# Mutating an antibody against a Priestia HPr domain-containing protein

The target is an HPr domain-containing protein from Priestia, possibly just one domain of it. Its binding site is a mostly helical surface mixing charged, polar and hydrophobic side chains.

Target sequence: MKHIISYKIHLPTFTLRKTLELYQLCQTIESKIYLIANGRTCEVNHLPKLVSFILTLKCRNILIVLEGKEAPSDKEQMNHFFKQQKRRCPA

Starting antibody Fv: VH: EVQLVQSGAEVKKPGASVKVSCKASGYTLTHYSIHWVRQAPGQGLEWIGGINLMFLWPVYRRKFQGRVTMTADTSTSTVYMELSSLRSEDTAVYYCARELFYKGLDVWGQGTLVTVSS VL: DVQVTQSPSSLSASVGDRVTITCRSSQSLDSDFGSNSLSWYLHKPGKAPQLLIYEVSDLKSGVPDRFSGSGSGTDFTLTISSLQPEDFATYYCMQRYDDVYTFGQGTKVEIK

Folding the sequences together gives this model.
Amino acid sequence: MKHIISYKIHLPTFTLRKTLELYQLCQTIESKIYLIANGRTCEVNHLPKLVSFILTLKCRNILIVLEGKEAPSDKEQMNHFFKQQKRRCPA
Amino acid sequence: EVQLVQSGAEVKKPGASVKVSCKASGYTLTHYSIHWVRQAPGQGLEWIGGINLMFLWPVYRRKFQGRVTMTADTSTSTVYMELSSLRSEDTAVYYCARELFYKGLDVWGQGTLVTVSS
Amino acid sequence: DVQVTQSPSSLSASVGDRVTITCRSSQSLDSDFGSNSLSWYLHKPGKAPQLLIYEVSDLKSGVPDRFSGSGSGTDFTLTISSLQPEDFATYYCMQRYDDVYTFGQGTKVEIK
């Protein structure tokens, strides 16, 4: 059975290295991954397109969509990655 | 089964180089990084460096910069660490270990004893 | 370089005791940049190190829940709630800061 899971995150400012790490993570999971912000959609399957999407992103609140048989378990891997990136204390 | 199998023990003279291999099996190599950690006799663990295996991007601890090179042959699933200009204080057990995205060094090789003696 | 100091250097305890080991970094691991983390390892003579805890408090699969980790900023703690005979070992924290990894000097836990 194919699952579709969506959830919102706040993206921290990404360096090129972090964008490469996100791409690498997406290669480790089975689900198709889409990033959606302000009417723009980026499937995370082509590194130059991902870099362009991240670099031109104005709204840091994005929707992540996972599509596939393993989407629930793949979401947990994504959550782990983003927890690492979200360890901030803005005051 | 996930395994990291290292090359055998080495005895070297001061000034020589050593190249230790770490062969990975049971998982997709390019999803991980490989790190090298050593322990000299009577000492604690010391991180030497690591290499991202998708982008082949090494990071070395500063004290080893210029003496260490980490490489990979993805066709054989083997990672190498070469340490040059060996000194007696480089005598240690050298471990390779893998990591997925900050989840710690979860699988370790068996260790390779490198002895540097005159 | 970022420095990491563990305390105590060694301790003796009885089976069933609560054991606490601390790890202090010279730099805060809190960062807007991300990627900083701390993990804990167990090392017995003649064996490779074993991962216990990653990302401060996340227990590796298969590790008993008597092990727990906590902390933030510069100060981190490994707790063993009820020491068992197999827990005799040397424990290391390892921090990651800006893609550089640093081990603490180790804490030897001896069973009385």

All structures and binding effects here are inferred by computation, not observed. Antibody residues carry H: (heavy) or L: (light) and are numbered sequentially along each chain; target residues have no prefix. Each round mutates the parent sequence, the best design so far.

## Round 1: L:Ser35→Gln

Problem: L:Ser35 in CDR-L1 grazes Lys18. What does a longer polar side chain do?

Solution: Predicted affinity is essentially unchanged, and serine stays. Glutamine rests against Lys18, apparently to little benefit.

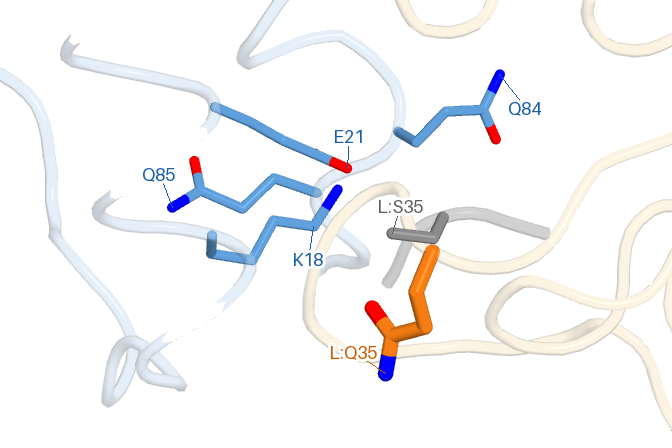
L:Ser35→Gln near Lys18 and Glu21, with the old side chain gray, the new one orange and target residues blue. These views use one predicted model apiece and draw its polar contacts as dashes; a bond that most other predictions lack is treated as absent in the text.

## Round 2: H:Leu100→Tyr

Problem: H:Leu100 in CDR-H3 makes no lasting target contact. How does tyrosine compare?

Solution: Predicted affinity increases, and the mutation joins the parent sequence. Tyrosine lies against Thr28 and hydrogen-bonds to it, so its reach and hydroxyl may supply a useful, though not necessarily essential, contact.

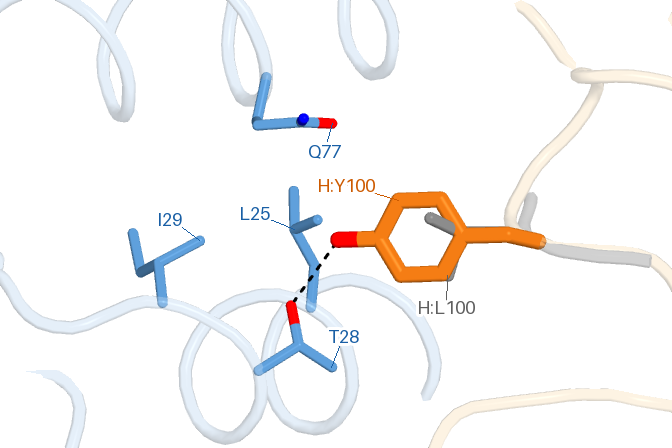
H:Leu100→Tyr with Leu25, Thr28, Ile29 and Gln77.

## Round 3: H:Pro58→Thr and L:Phe33→Asp

Problem: H:Pro58 in CDR-H2 has no consistent contact, while L:Phe33 in CDR-L1 touches Pro12, Phe14 and Lys18. What if both become polar?

Solution: The modelled interaction gets stronger, and both mutations are kept. Aspartate still touches Pro12 and Phe14, with a backbone hydrogen bond to Lys18; threonine remains uninvolved. Elsewhere, packing grows around Arg17, Lys18 and Glu21, while L:Glu55 loses its hydrogen bond to His80. Negative charge may suit the neighborhood of Lys18, but neither mutation can be credited alone.

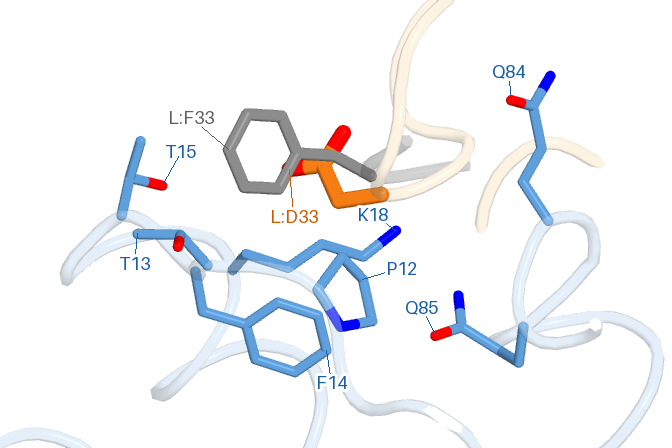
L:Phe33→Asp near Pro12, Phe14 and Lys18.

## Round 4: H:Phe101→Met

Problem: H:Phe101 in CDR-H3 nestles among Glu21, Gln24, Leu25, Thr28 and Phe81. How does flexible methionine fare?

Solution: Predicted affinity is lower, so phenylalanine stays. Methionine reaches only Gln24, Leu25 and Phe81, and neighboring contacts shift. A broad ring probably fills this space better.

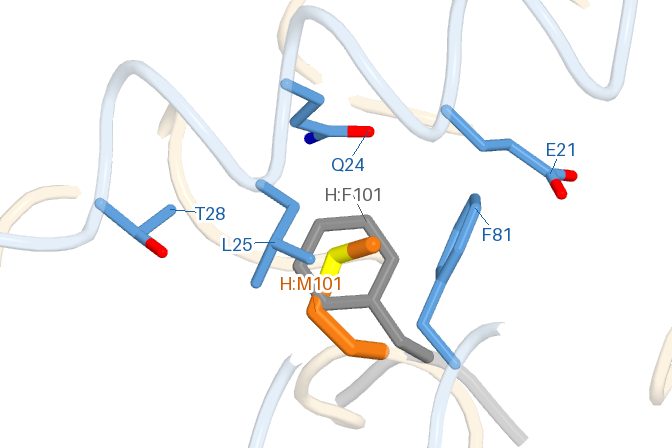
H:Phe101→Met among Glu21, Gln24, Leu25, Thr28 and Phe81.

## Round 5: H:Phe55→Leu and H:Tyr100→Glu

Problem: H:Phe55 in CDR-H2 covers Leu20, Tyr23 and Leu47, and H:Tyr100 meets Leu25 and Thr28. What follows from replacing both rings?

Solution: The calculation strongly disfavors the pair, which is dropped. No reliable bound arrangement emerges. Reduced hydrophobic coverage and a charge near Leu25 are both possible causes.

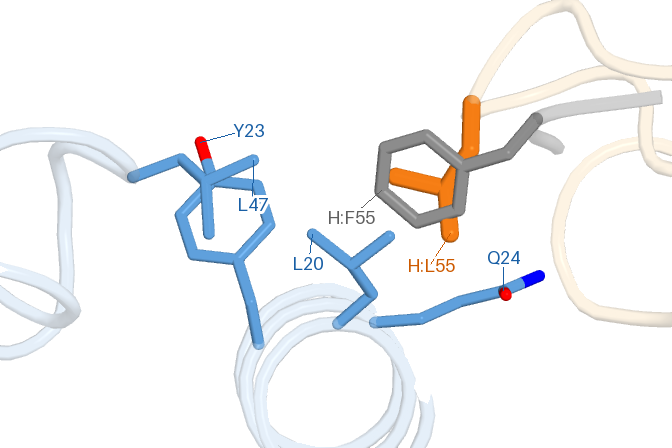
H:Phe55→Leu with Leu20, Tyr23 and Leu47.

## Round 6: H:Phe101→Arg

Problem: H:Phe101 touches acidic Glu21 as well as hydrophobic Leu25 and Phe81. What does arginine do here?

Solution: Predicted affinity decreases sharply, and the parent sequence stands. The antibody cannot be placed with confidence. Burying a charge probably costs more than pairing with Glu21 could repay.

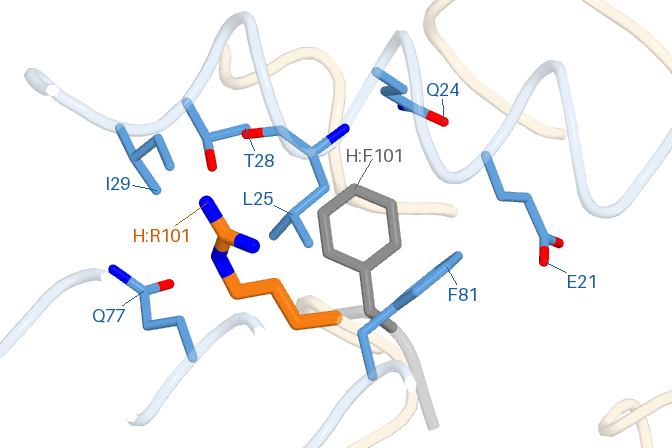
H:Phe101→Arg laid onto the earlier design's pose, near Glu21, Leu25 and Phe81.

## Round 7: H:Trp57→Phe and H:Tyr100→Trp

Problem: H:Trp57 in CDR-H2 spans Arg17, Leu20 and Glu21; H:Tyr100 touches Leu25 and hydrogen-bonds to Thr28. What if one aromatic shrinks and the other grows?

Solution: The pair is expected to reduce affinity and is set aside. H:Phe57 misses Glu21, H:Trp100 hydrogen-bonds to Gln77 instead of Thr28, and other packing on Gln27 and Thr28 is lost. Either mutation could disturb the fit.

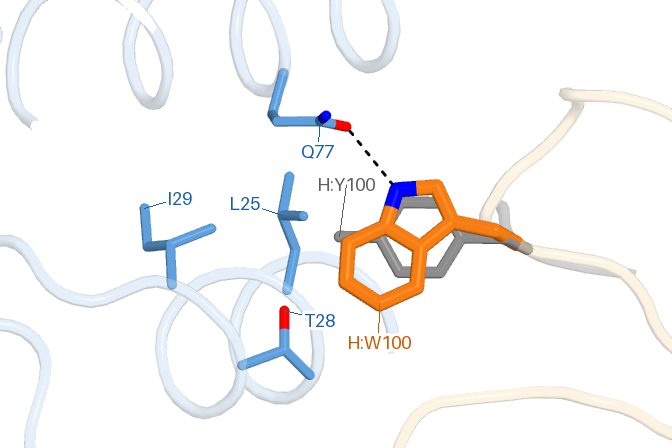
H:Tyr100→Trp with Leu25, Thr28 and Gln77.

## Round 8: H:Phe55→Ile and H:Tyr100→Arg

Problem: H:Phe55 lies on Leu20, Tyr23 and Leu47, and H:Tyr100 on Leu25 and Thr28. How do a branched and a basic replacement compare?

Solution: The modelled interaction gets weaker, so neither is kept. Isoleucine touches Leu20 and Gln24 but misses Tyr23 and Leu47. Arginine hydrogen-bonds to Thr28 and Gln77 but leaves Leu25. The polar contacts seemingly cannot offset the lost packing.

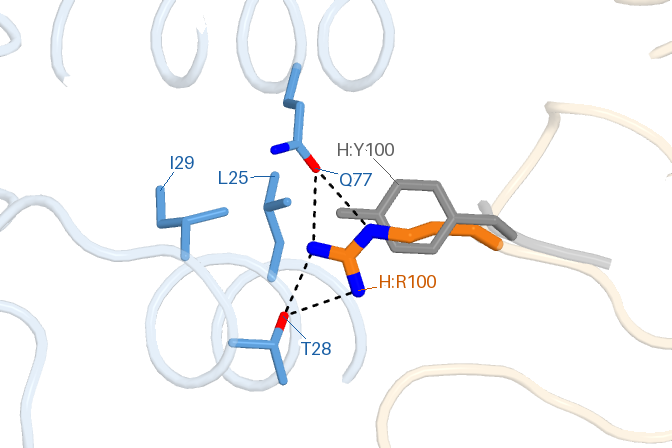
H:Tyr100→Arg with Leu25, Thr28 and Gln77.

## Round 9: H:Phe101→Met and H:Tyr102→His

Problem: H:Phe101 sits against Glu21, Gln24, Leu25, Thr28 and Phe81. Its neighbor H:Tyr102 hydrogen-bonds to Lys18 and Glu21 and touches Phe81. What happens when both change?

Solution: Predicted affinity holds about level, and the parent sequence remains. Methionine makes the same contacts as in round 4, histidine lies against Glu21 and hydrogen-bonds to it, and L:Glu55 regains its bond to His80. Since methionine alone is disfavored, histidine may compensate.

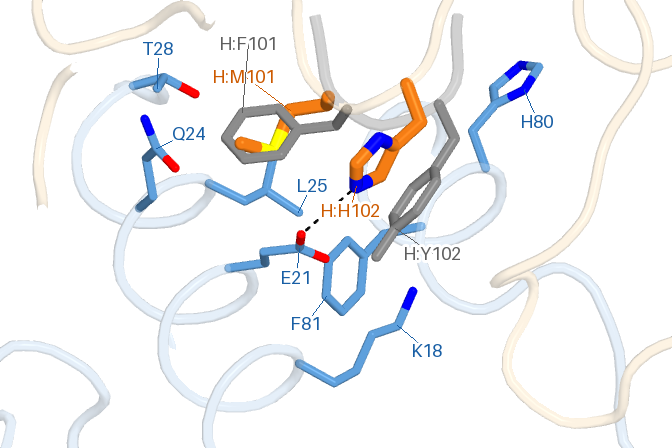
H:Phe101→Met and H:Tyr102→His near Lys18, Glu21, Leu25 and Phe81.

## Round 10: H:Tyr100→Val and L:Ser31→Asp

Problem: H:Tyr100 engages Leu25 and Thr28, while L:Ser31 in CDR-L1 brushes Gln84. What do valine and aspartate bring?

Solution: The calculation shows no clear preference, and neither is adopted. Neither new residue holds a target contact, but L:Asp99 no longer sits close to like-charged Glu21. That relief might offset the lost tyrosine contacts, which appear dispensable in this combination.

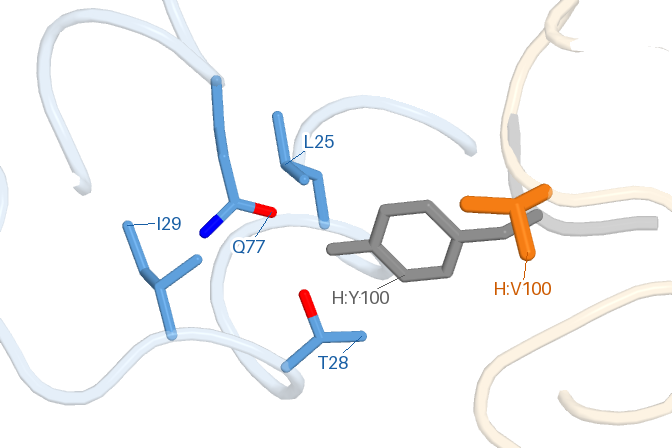
H:Tyr100→Val with Leu25 and Thr28.

## Round 11: H:Trp57→Phe and L:Arg96→Gln

Problem: H:Trp57 contacts Arg17, Leu20 and Glu21, and L:Arg96 in CDR-L3 forms a salt bridge with Glu21. What do a smaller ring and a neutral amide do?

Solution: Predicted affinity is much lower, and the pair is discarded. No dependable model of the complex results. Removing a charge partner of Glu21 is a plausible cause, though the ring change may contribute.

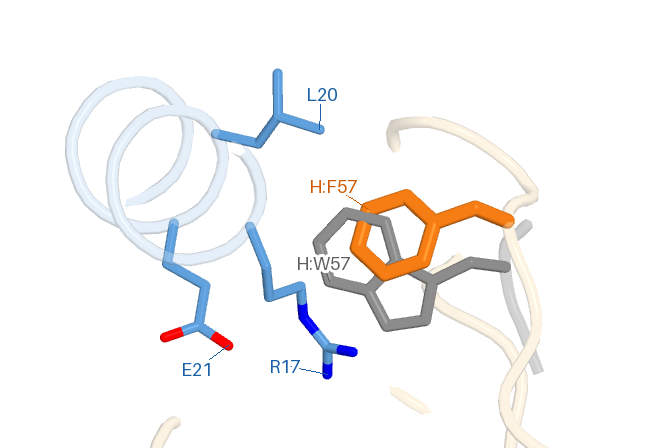
H:Trp57→Phe with Arg17, Leu20 and Glu21.

## Round 12: H:Tyr32→Asn and L:Asp33→Ile

Problem: H:Tyr32 in CDR-H1 skims Gln24. L:Asp33 touches Pro12 and Phe14 and bonds to Lys18 through its backbone. How do these replacements fare?

Solution: The calculation disfavors them, leaving the parent sequence intact. Asparagine still skims Gln24, whereas isoleucine loses the Lys18 bond and only grazes Pro12, Thr13 and Thr15. The light-chain loop may sit less snugly, but the two effects cannot be separated.

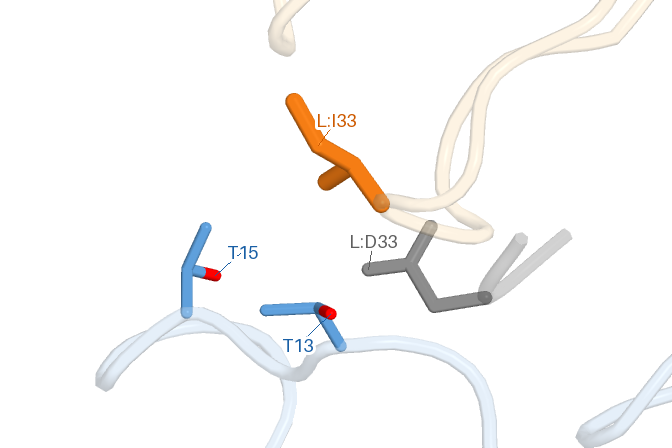
L:Asp33→Ile near Thr13 and Thr15, with the old binder laid onto the new pose.

## Round 13: H:Thr30→Ala

Problem: H:Thr30 in CDR-H1 hydrogen-bonds to Gln24 through its backbone. What does trimming its side chain do?

Solution: Predicted affinity decreases, so threonine stays. The backbone bond survives, although H:Phe101 loses touch with Thr28. The contacts offer no clear explanation.

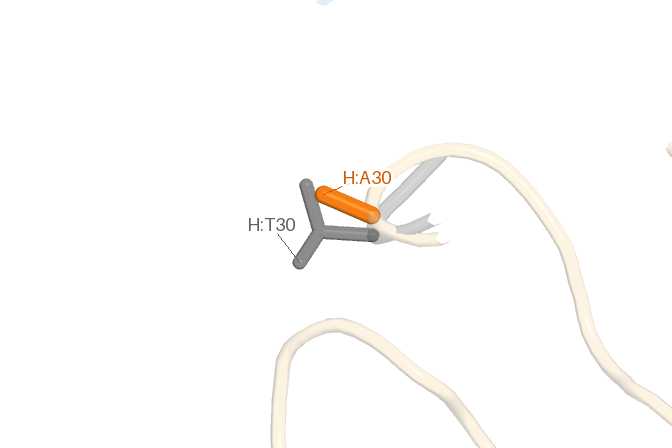
H:Thr30→Ala, with no target residue close enough to draw.

## Round 14: H:Leu53→Thr

Problem: H:Leu53 in CDR-H2 has no persistent target contact. What is the effect of a smaller, polar residue?

Solution: The mutation is expected to enhance affinity and enters the parent sequence. Threonine only brushes Gln24, and some light-chain packing on Phe14 and Arg17 disappears, so the contacts do not explain the gain.

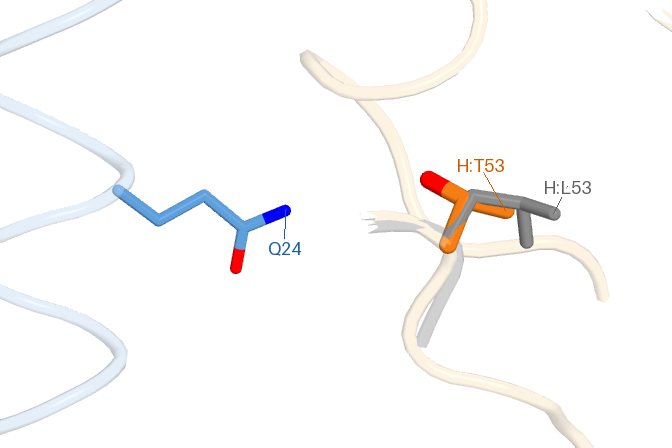
H:Leu53→Thr near Gln24.

## Round 15: H:Met54→Leu

Problem: H:Met54 in CDR-H2 lies across Tyr23, Gln24 and Gln27. How does leucine compare?

Solution: The modelled interaction is about as strong, and methionine is retained. Leucine keeps Tyr23 and Gln24, suggesting that this Gln27 contact adds little.

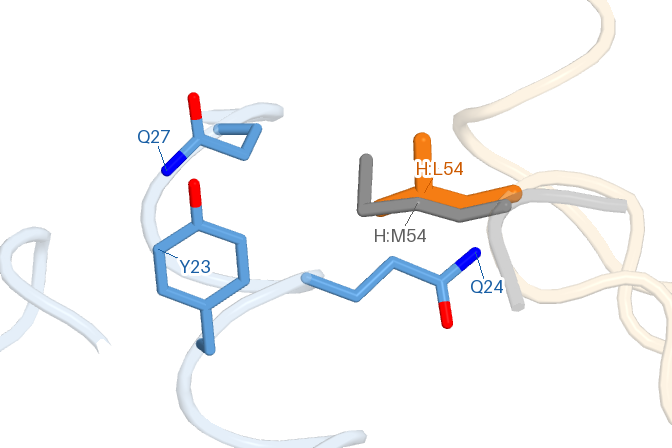
H:Met54→Leu with Tyr23, Gln24 and Gln27.

## The resulting design

The best design combines H:Leu53→Thr, H:Pro58→Thr, H:Leu100→Tyr and L:Phe33→Asp. Its predicted affinity is far higher than the starting design's, and its interface is modelled with confidence.

Final sequence: VH: EVQLVQSGAEVKKPGASVKVSCKASGYTLTHYSIHWVRQAPGQGLEWIGGINTMFLWTVYRRKFQGRVTMTADTSTSTVYMELSSLRSEDTAVYYCAREYFYKGLDVWGQGTLVTVSS VL: DVQVTQSPSSLSASVGDRVTITCRSSQSLDSDDGSNSLSWYLHKPGKAPQLLIYEVSDLKSGVPDRFSGSGSGTDFTLTISSLQPEDFATYYCMQRYDDVYTFGQGTKVEIK

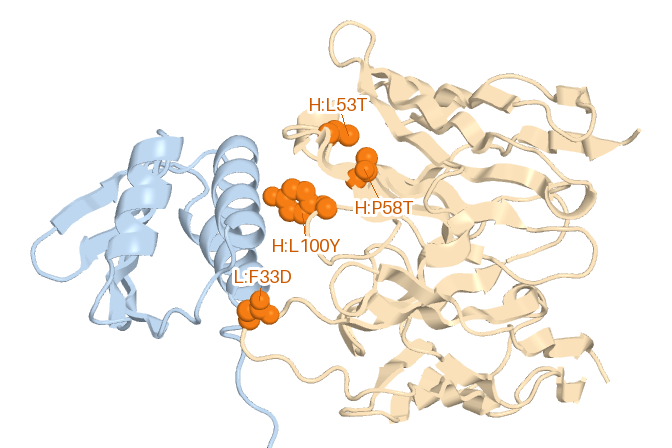
The whole final complex, with the target pale blue, the binder pale orange and side chains differing from the start as orange spheres.

## What this target wants

The predictions favor an aromatic core: H:Phe55 and H:Trp57 around Leu20, and H:Phe101 against Leu25 and Phe81. Beside Thr28, H:Tyr100 is preferred to leucine, though valine paired with L:Asp31 does about as well. H:Met54 can equally be leucine.

Polar contacts surround this core in the model. H:Asn52 and the H:Thr30 backbone hydrogen-bond to Gln24, and H:Tyr102 to Lys18 and Glu21. Salt bridges join L:Arg96 to Glu21, L:Asp99 to Arg17 and L:Glu55 to Lys83. The calculation also favors H:Thr53, and L:Asp33 together with H:Thr58.

The predictions argue against H:Phe101→Arg most clearly, and against H:Phe101→Met or H:Thr30→Ala alone. Replacing H:Phe55, H:Trp57, L:Asp33 or L:Arg96 also looks risky, although that evidence comes only from paired mutations.